# Side-chain swaps in an antibody Fv against an Escherichia DUF551 protein

The starting design was an antibody Fv modelled against a DUF551 domain-containing protein from Escherichia. All structures here were computed, and every binding outcome is a prediction drawn from them, not a measurement.

Target sequence: MLQSQGNCIKDGWISCSERMPNDKQYVWCWGKSYGWTECDTFEGYYDWSRNKWWAVTDDGEEPASKVTHWMPLPEPPQEVK

Starting design: VH: QVQLVQSGAEVKKPGSSVKVSCKASGGTLKTRAISWVRQAPGQGLEWMGWIIIIFDKTNYAQKFQGRVIITADESSNTAYMELNSLKSEDTAVYYCAKLVGMSLGGSLWSKRSQSDIWGQGTMVTVSS VL: DIVLTQTPLSLPVSLGDQASISCRSSQSVLDSNGDNNLHWYLQKPGQSPKLLIYKASNRASGVPDRFSGSGSGTDFTLKISRVEAEDLGVYFCSQTDKYYRLTFGAGTKLELK

Computed backbone of the complex, before any changes:
């Protein structure tokens, strides 16, 4: 049984019911962007002032209708040394 | 829709430097790699490097390492490419672009359709 | 750096012909997720390049179904089933490696006979 108290779920996803990201922190989201009928991954952020998730797309930003899990964006592979 | 708008054409002397700007409008590309690609007249495309603005991370093509500096101003949503020690063979159109094949999440890649975003290009002419 | 070799460099056609362009990479572009990170672009005169095919076989949004991509590993093909006037221009393949570095092929000019 998964524990949500103070811990992330398996595979690095963080439940929104356990912990929300910082205001306007860019993260990976699991949920629904505008007009989606099924959950998938997308880049987004939570705007605490508006109590709203936003998806970041190639066309700009759009409202997300549901986000249940998130994780911090990973940094890119190592740059030239 | 997000658009990339570049600064205007420049004429430069050999040995000088050029700095081209690339502003994202209609949205943000801060979490995407913004690449610089050049094309000399009648020639193919050369990738020069990219920046990911929120991490202030860069990656340069080996050919341009040491001559190119890619920077960004997060508050203005603008990337810059500076090319130093210009030579006549640096005469080209310089593009900024968000190119397909970049994913910060790797295995979290979305299955939704992908597209590129290209700036209009900036002609840089290097002549005596 | 991964070198992409395109053939032919010039492809004269008549409208309505089938066209086929090859791209060969010096190293496999197949990643650990099973994706071939090879992409195709069309550049018309005076314009920025436009993405046609990503990850070997996926058509970008708005690209007609007469364009198809195939191949895996090191050998890739772009096909146009019936060439139209708007298809004329220079076609480039490109690849993205595991460090997100890019290279481009030299281009194939599709032009009228």
């Amino acid at each position: 049984m998964l524990q949500s108290q103070g811990n992330c779920i398996k595979d690095g996803w963080i439940s929104c019911s356990e912990r929300m990201p910082n205001d306007k922190q860019y993260v990976w989201c699991w949920g629904k962007s505008y007009g989606w009928t099924e959950c998938d991954t997308f880049e987004g952020y939570y705007d605490w002032s508006r109590n709203k998730w936003w998806a970041v797309t190639d066309d700009g930003e759009e409202p997300a209708s549901k986000v249940t899990h998130w994780m911090p964006l990973p940094e890119p592979p190592q740059e030239v040394k | 829709q997000v658009q990339l708008v570049q600064s205007g054409a420049e004429v430069k002397k050999p040995g000088s430097s050029v700095k081209v700007s690339c502003k994202a409008s209609g949205g943000t590309l801060k979490t995407r790699a913004i690449s610089w690609v050049r094309q000399a007249p009648g020639q193919g495309l050369e990738w020069m490097g990219w920046i990911i603005i929120i991490f202030d991370k860069t990656n340069y093509a080996q050919k341009f390492q040491g001559r190119v500096i890619i920077t960004a101003d997060e508050s203005s949503n603008t990337a810059y490419m500076e090319l130093n020690s210009l030579k006549s063979e640096d005469t080209a159109v310089y593009y900024c672009a968000k190119l397909v094949g970049m994913s910060l999440g790797g295995s979290l890649w979305s299955k939704r359709s992908q597209s590129d975003i290209w700036g209009q290009g900036t002609m840089v002419t290097v002549s005596s | 750096d991964i070198v992409l070799t395109q053939t032919p460099l010039s492809l004269p056609v008549s409208l309505g012909d089938q066209a086929s362009i090859s791209c060969r990479s010096s190293q496999s572009v197949l990643d650990s997720n099973g994706d071939n990170n090879l992409h195709w672009y069309l550049q018309k005169p005076g314009q920025s390049p436009k993405l046609l095919i990503y990850k070997a076989s996926n058509r970008a949004s708005g690209v007609p179904d007469r364009f198809s991509g195939s191949g895996s590993g090191t050998d890739f093909t772009l096909k146009i089933s019936r060439v139209e006037a708007e298809d004329l221009g220079v076609y480039f393949c490109s690849q993205t490696d595991k460090y997100y570095r890019l290279t481009f092929g030299a281009g194939t000019k599709l032009e009228l006979k």

Residues are numbered sequentially along each chain. Heavy-chain T31 and R32 in CDR-H1 met target E43, while R32 and heavy-chain K98 in CDR-H3 formed salt bridges with target D58. Heavy-chain W50, I52, F55 and K57 in CDR-H2 gathered around the target's proline-rich loop, L73 to P77, with light-chain Y100 alongside. Further along CDR-H3, heavy-chain L108 and R112 reached target W28 and W36, respectively.

Each variant was compared with the parent sequence, the best design up to that point.

## 1. Heavy-chain R32L

The heavy-chain R32L swap was predicted to weaken binding. Arginine had paired with target E43 and D58, and the variant could not be placed reliably. Leucine is shorter and uncharged, so losing those salt bridges was the likely cause.

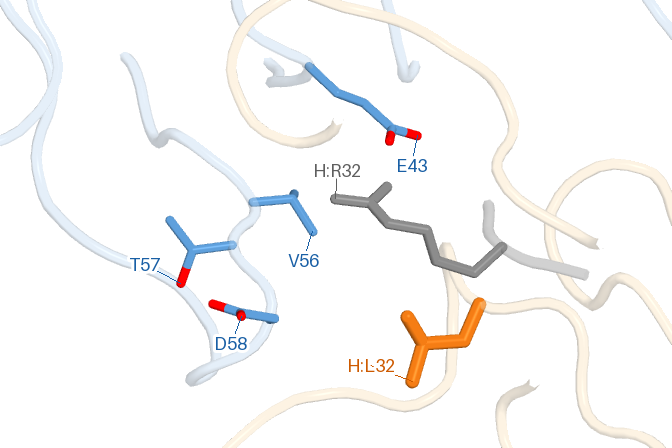
Heavy-chain R32L near target E43 and D58, with the old side chain gray, the new one orange and target residues blue. Throughout, dashed lines are the polar contacts of just the one model drawn; the discussion ignores those that don't recur across predictions.

## 2. Heavy-chain G27E/L104D

Weaker binding was predicted for heavy-chain G27E/L104D. G27 in CDR-H1 had no steady contact, while L104 in CDR-H3 had rested against target P76. No dependable pose emerged. Either new carboxylate may have been repelled by the acidic target surface, so the parent sequence stayed.

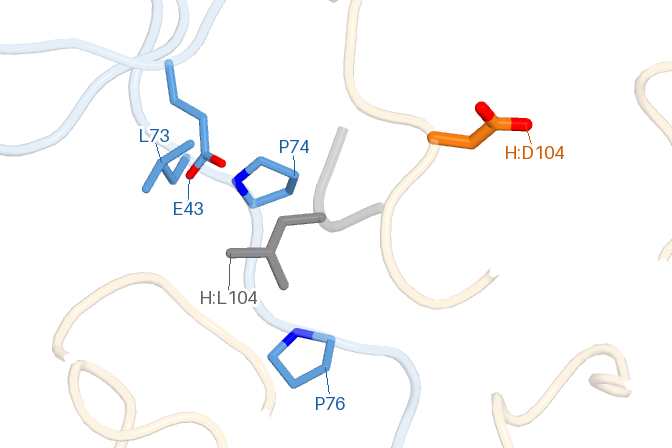
Heavy-chain L104D near target L73, P74 and P76, with the variant laid onto the parent's pose.

## 3. Heavy-chain R32H/R112I

Heavy-chain R32H/R112I was predicted to weaken binding. The arginines had supplied salt bridges to target E43 and D58 and contact with W36, respectively; the variant's placement was uncertain. Short, mostly neutral histidine probably replaced R32 poorly, though R112I may also have contributed.

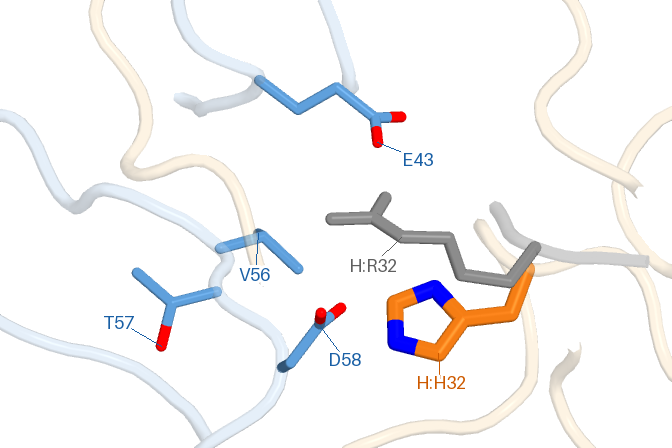
Heavy-chain R32H near target E43 and D58, with the variant overlaid on the parent's pose.

## 4. Heavy-chain G105F/W109K

Predicted binding was essentially unchanged by heavy-chain G105F/W109K, both in CDR-H3. Glycine had only grazed target W28 and P74, whereas phenylalanine lay against both and L73. Neither residue at 109 made steady contact. The added nonpolar contact brought no evident net benefit, and the parent sequence was retained.

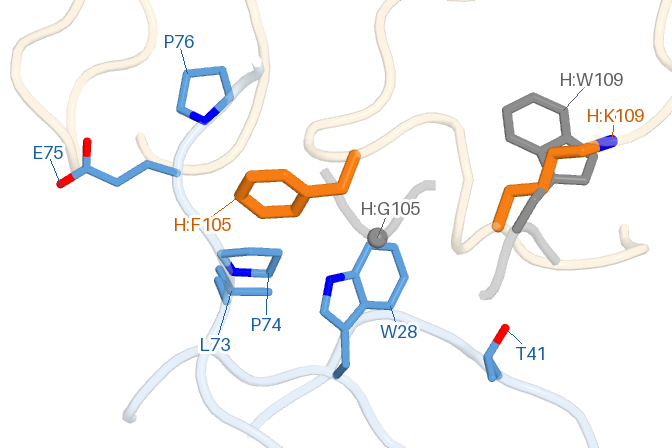
Heavy-chain G105F/W109K near target W28, L73 and P74, with the parent laid onto the new pose.

## 5. Heavy-chain R32L/S115G

The models predicted that heavy-chain R32L/S115G would weaken binding. S115 in CDR-H3 had only brushed target D58, and the variant had no trustworthy pose. Because R32L was unfavorable alone, the lost arginine could account for this result.

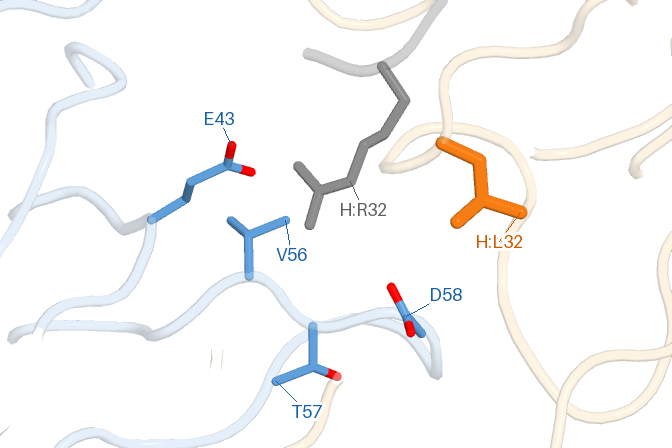
Heavy-chain R32L beside target E43, V56, T57 and D58.

## 6. Heavy-chain G105V, light-chain Y99R

Combining heavy-chain G105V with light-chain Y99R was predicted to weaken binding. G105 had skimmed target W28 and P74, and Y99 in CDR-L3 had skimmed P77 and Q78. Those faint contacts did not explain why the variant lacked a reliable pose. Size alone at 105 seemed an unlikely cause, since the phenylalanine variant had been tolerated.

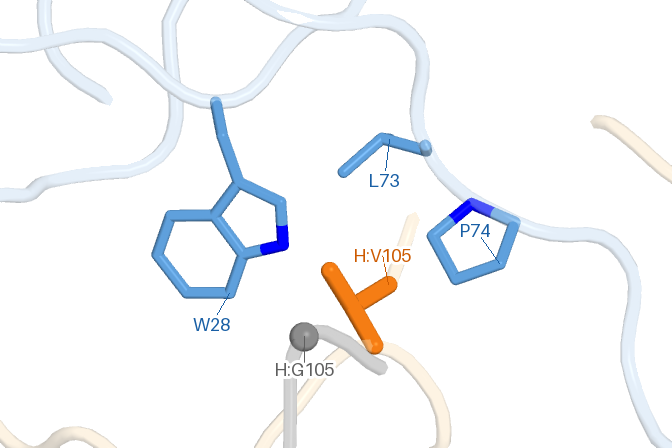
Heavy-chain G105V beside target W28, L73 and P74.

## 7. Heavy-chain S110G, light-chain Y100N

Binding was predicted to weaken with heavy-chain S110G and light-chain Y100N. S110 in CDR-H3 had scarcely reached target T41, while Y100 in CDR-L3 had leaned on P77. The variant's position was unresolved. Asparagine removed an aromatic face suited to proline, and glycine may have loosened CDR-H3; either could have mattered.

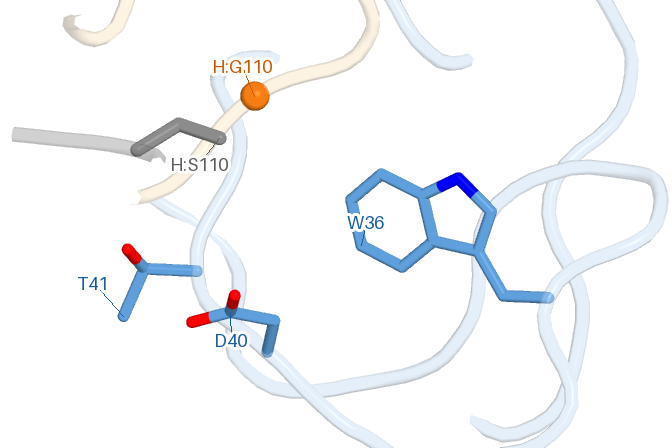
Heavy-chain S110G near target W36, D40 and T41.

## 8. Heavy-chain I117H

The heavy-chain I117H swap was predicted to strengthen binding. Isoleucine, at the base of CDR-H3, had made only marginal contact with target D58. Histidine hydrogen-bonded to the D58 backbone and to D59, suggesting that a polar ring suited this acidic loop better. Heavy-chain S115 also gained a hydrogen bond to D58, while heavy-chain T28 and W109 reached target Y26 and F42, respectively. This variant became the parent sequence.

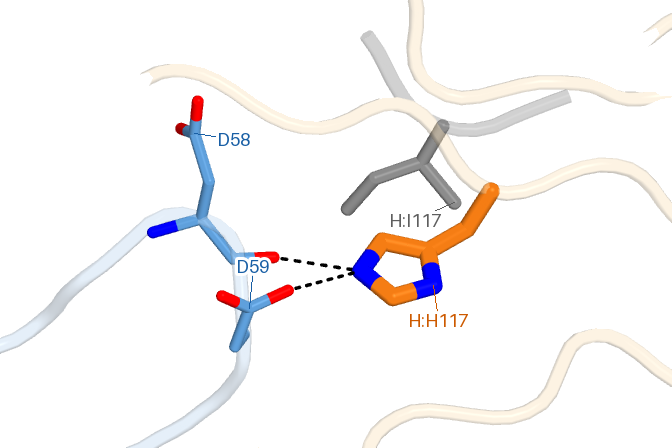
Heavy-chain I117H beside target D58 and D59.

## 9. Heavy-chain K98H/W109Y

Heavy-chain K98H/W109Y was predicted to weaken binding. K98 had formed a salt bridge with target D58, and W109 had touched F42. No convincing pose was found. Loss of lysine's charge was a plausible cause, but the smaller ring at 109 could not be excluded, and neither swap was kept.

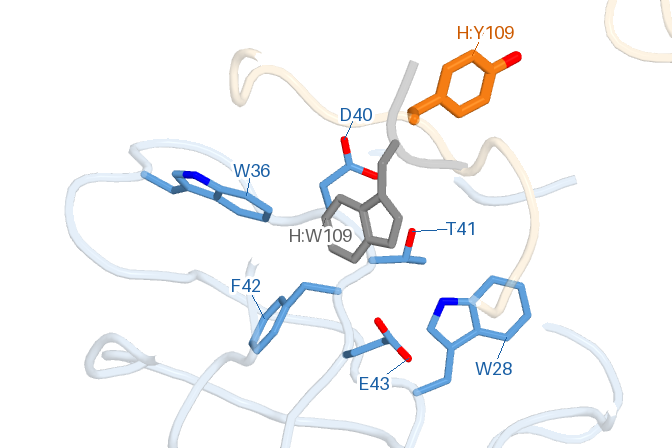
Heavy-chain W109Y near target W36, T41 and F42, with the variant laid onto the parent's pose.

## 10. Heavy-chain T58N, light-chain Y100W

Stronger binding was predicted for heavy-chain T58N with light-chain Y100W. Heavy-chain position 58 in CDR-H2 made no steady contact either way. Light-chain Y100 had by now settled against target P76, and tryptophan covered both P76 and P77. Its broader ring may have helped, although the swaps were not separated. Heavy-chain W109 lost target F42 and light-chain Y99 lost P77, yet both swaps were carried forward.

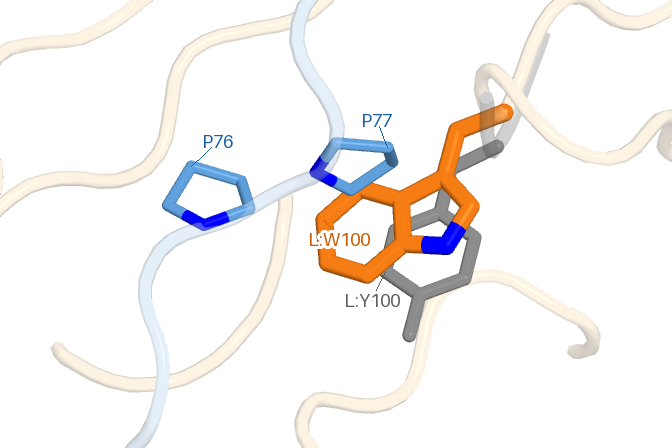
Light-chain Y100W beside target P76 and P77.

## 11. Heavy-chain K98N/H117N

Heavy-chain K98N/H117N was predicted to weaken binding sharply. K98 had paired with target D58, and H117 had hydrogen-bonded to D58 and D59. The variant could not be positioned with confidence. Asparagine can donate hydrogen bonds but is short and neutral, so together the swaps probably undid the hold on this loop. The parent sequence stood.

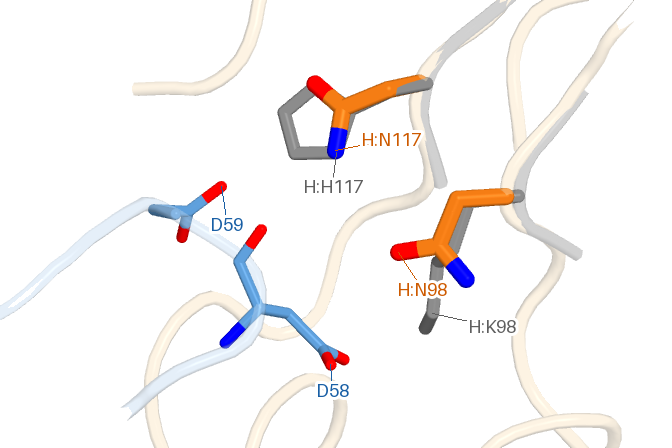
Heavy-chain K98N/H117N near target D58 and D59, with the variant overlaid on the parent's pose.

## 12. Heavy-chain L29F/L108Y

For heavy-chain L29F/L108Y, the prediction was weaker binding. Position 29 in CDR-H1 made no steady contact before or after. L108 had by this stage only grazed target T41, whereas tyrosine met W36 and D40 and formed a backbone hydrogen bond with T41. However, heavy-chain R112 lost target S33 and W36, and heavy-chain W109 traded W28 for S33. This rearrangement may have cost more than it gained, and both swaps were dropped.

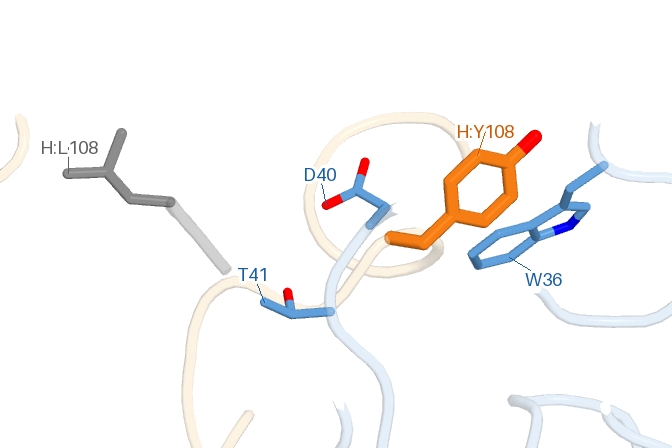
Heavy-chain L108Y near target W36, D40 and T41, with the parent laid onto the new pose.

## 13. Heavy-chain L104R/S113K

Heavy-chain L104R/S113K, both in CDR-H3, was predicted to strengthen binding. Leucine had touched target L73 and P76; arginine lay along W28 and P74 and hydrogen-bonded to the E75 backbone. Position 113 remained without steady contact. Heavy-chain G106 and S107 gained backbone hydrogen bonds to target T41 and D40, though heavy-chain K98 lost its salt bridge. Added positive charge from either swap may have suited the acidic target. This became the parent sequence.

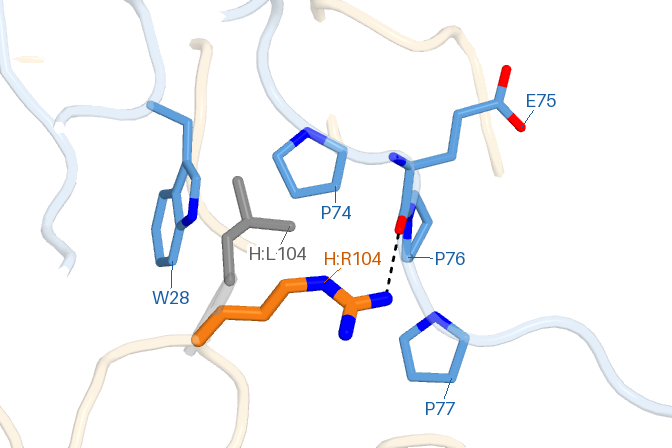
Heavy-chain L104R near target W28, P74 and E75, with the parent overlaid on the new pose.

## 14. Heavy-chain W109K, light-chain L102V

Together, heavy-chain W109K and light-chain L102V were predicted to strengthen binding. Tryptophan had touched target W36, F42, V56 and T57, whereas lysine lay against D40. Light-chain position 102 in CDR-L3 made no steady contact in either form. The previous variant's new hydrogen bonds disappeared, but heavy-chain K98 regained its salt bridge with target D58. Lysine's charge may have helped, although W109K had brought no net gain in variant 4, with a different parent and partner swap. Both swaps were kept.

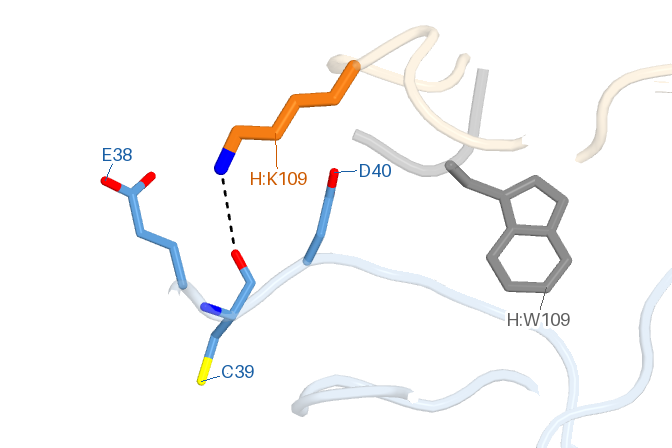
Heavy-chain W109K near target E38, C39 and D40, with the parent laid onto the new pose.

## 15. Heavy-chain R104I, light-chain Y99M

Pairing heavy-chain R104I with light-chain Y99M was predicted to weaken binding. R104 had by now formed a salt bridge with target E43 and a hydrogen bond to the P74 backbone, while touching W28, L73 and P74. Isoleucine kept only the nonpolar contacts with L73 and P74. Methionine, like tyrosine, touched target P77, Q78 and E79. Losing arginine therefore seemed the likelier cause, though it was not tested alone.

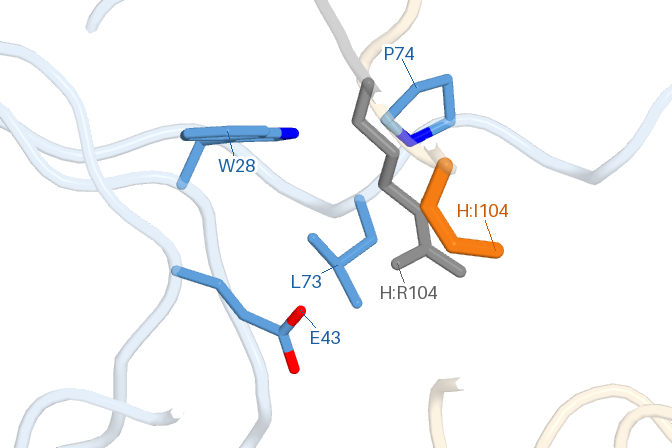
Heavy-chain R104I beside target W28, E43, L73 and P74.

## The final design

Variant 14 was the best overall, carrying heavy-chain T58N/L104R/W109K/S113K/I117H and light-chain Y100W/L102V. It was predicted to bind far more strongly than the starting design, with moderate confidence in its modelled interface.

Final sequence: VH: QVQLVQSGAEVKKPGSSVKVSCKASGGTLKTRAISWVRQAPGQGLEWMGWIIIIFDKNNYAQKFQGRVIITADESSNTAYMELNSLKSEDTAVYYCAKLVGMSRGGSLKSKRKQSDHWGQGTMVTVSS VL: DIVLTQTPLSLPVSLGDQASISCRSSQSVLDSNGDNNLHWYLQKPGQSPKLLIYKASNRASGVPDRFSGSGSGTDFTLKISRVEAEDLGVYFCSQTDKYWRVTFGAGTKLELK

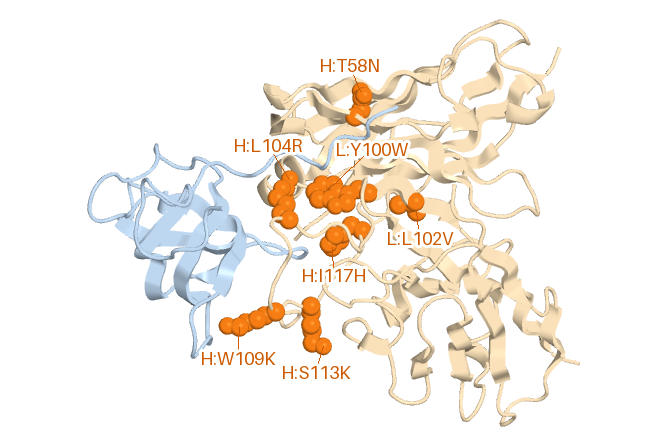
The final complex, with the target pale blue, the binder pale orange and side chains that differ from the start as orange spheres.

## What this target wants from a binder

The predictions favored long, positively charged side chains facing target E43 and D58, supplied by heavy-chain R32, K98 and R104. They also favored a hydrogen-bonding ring, heavy-chain H117, beside target D58 and D59. Only R32 and H117 were supported by single swaps.

Along the target's proline-rich loop, the favored designs presented broad nonpolar surfaces: heavy-chain W50, I52 and F55, and light-chain Y99 and W100. Heavy-chain K57 and R112 and light-chain R101 added salt bridges to target E75, E62 and E79, respectively.

The predictions disfavored variants that removed the central positive charges, added acidic residues, or put a small polar side chain at light-chain 100. Extra aromatic bulk in CDR-H3 brought no net gain in the combinations tried, even where it made new contacts.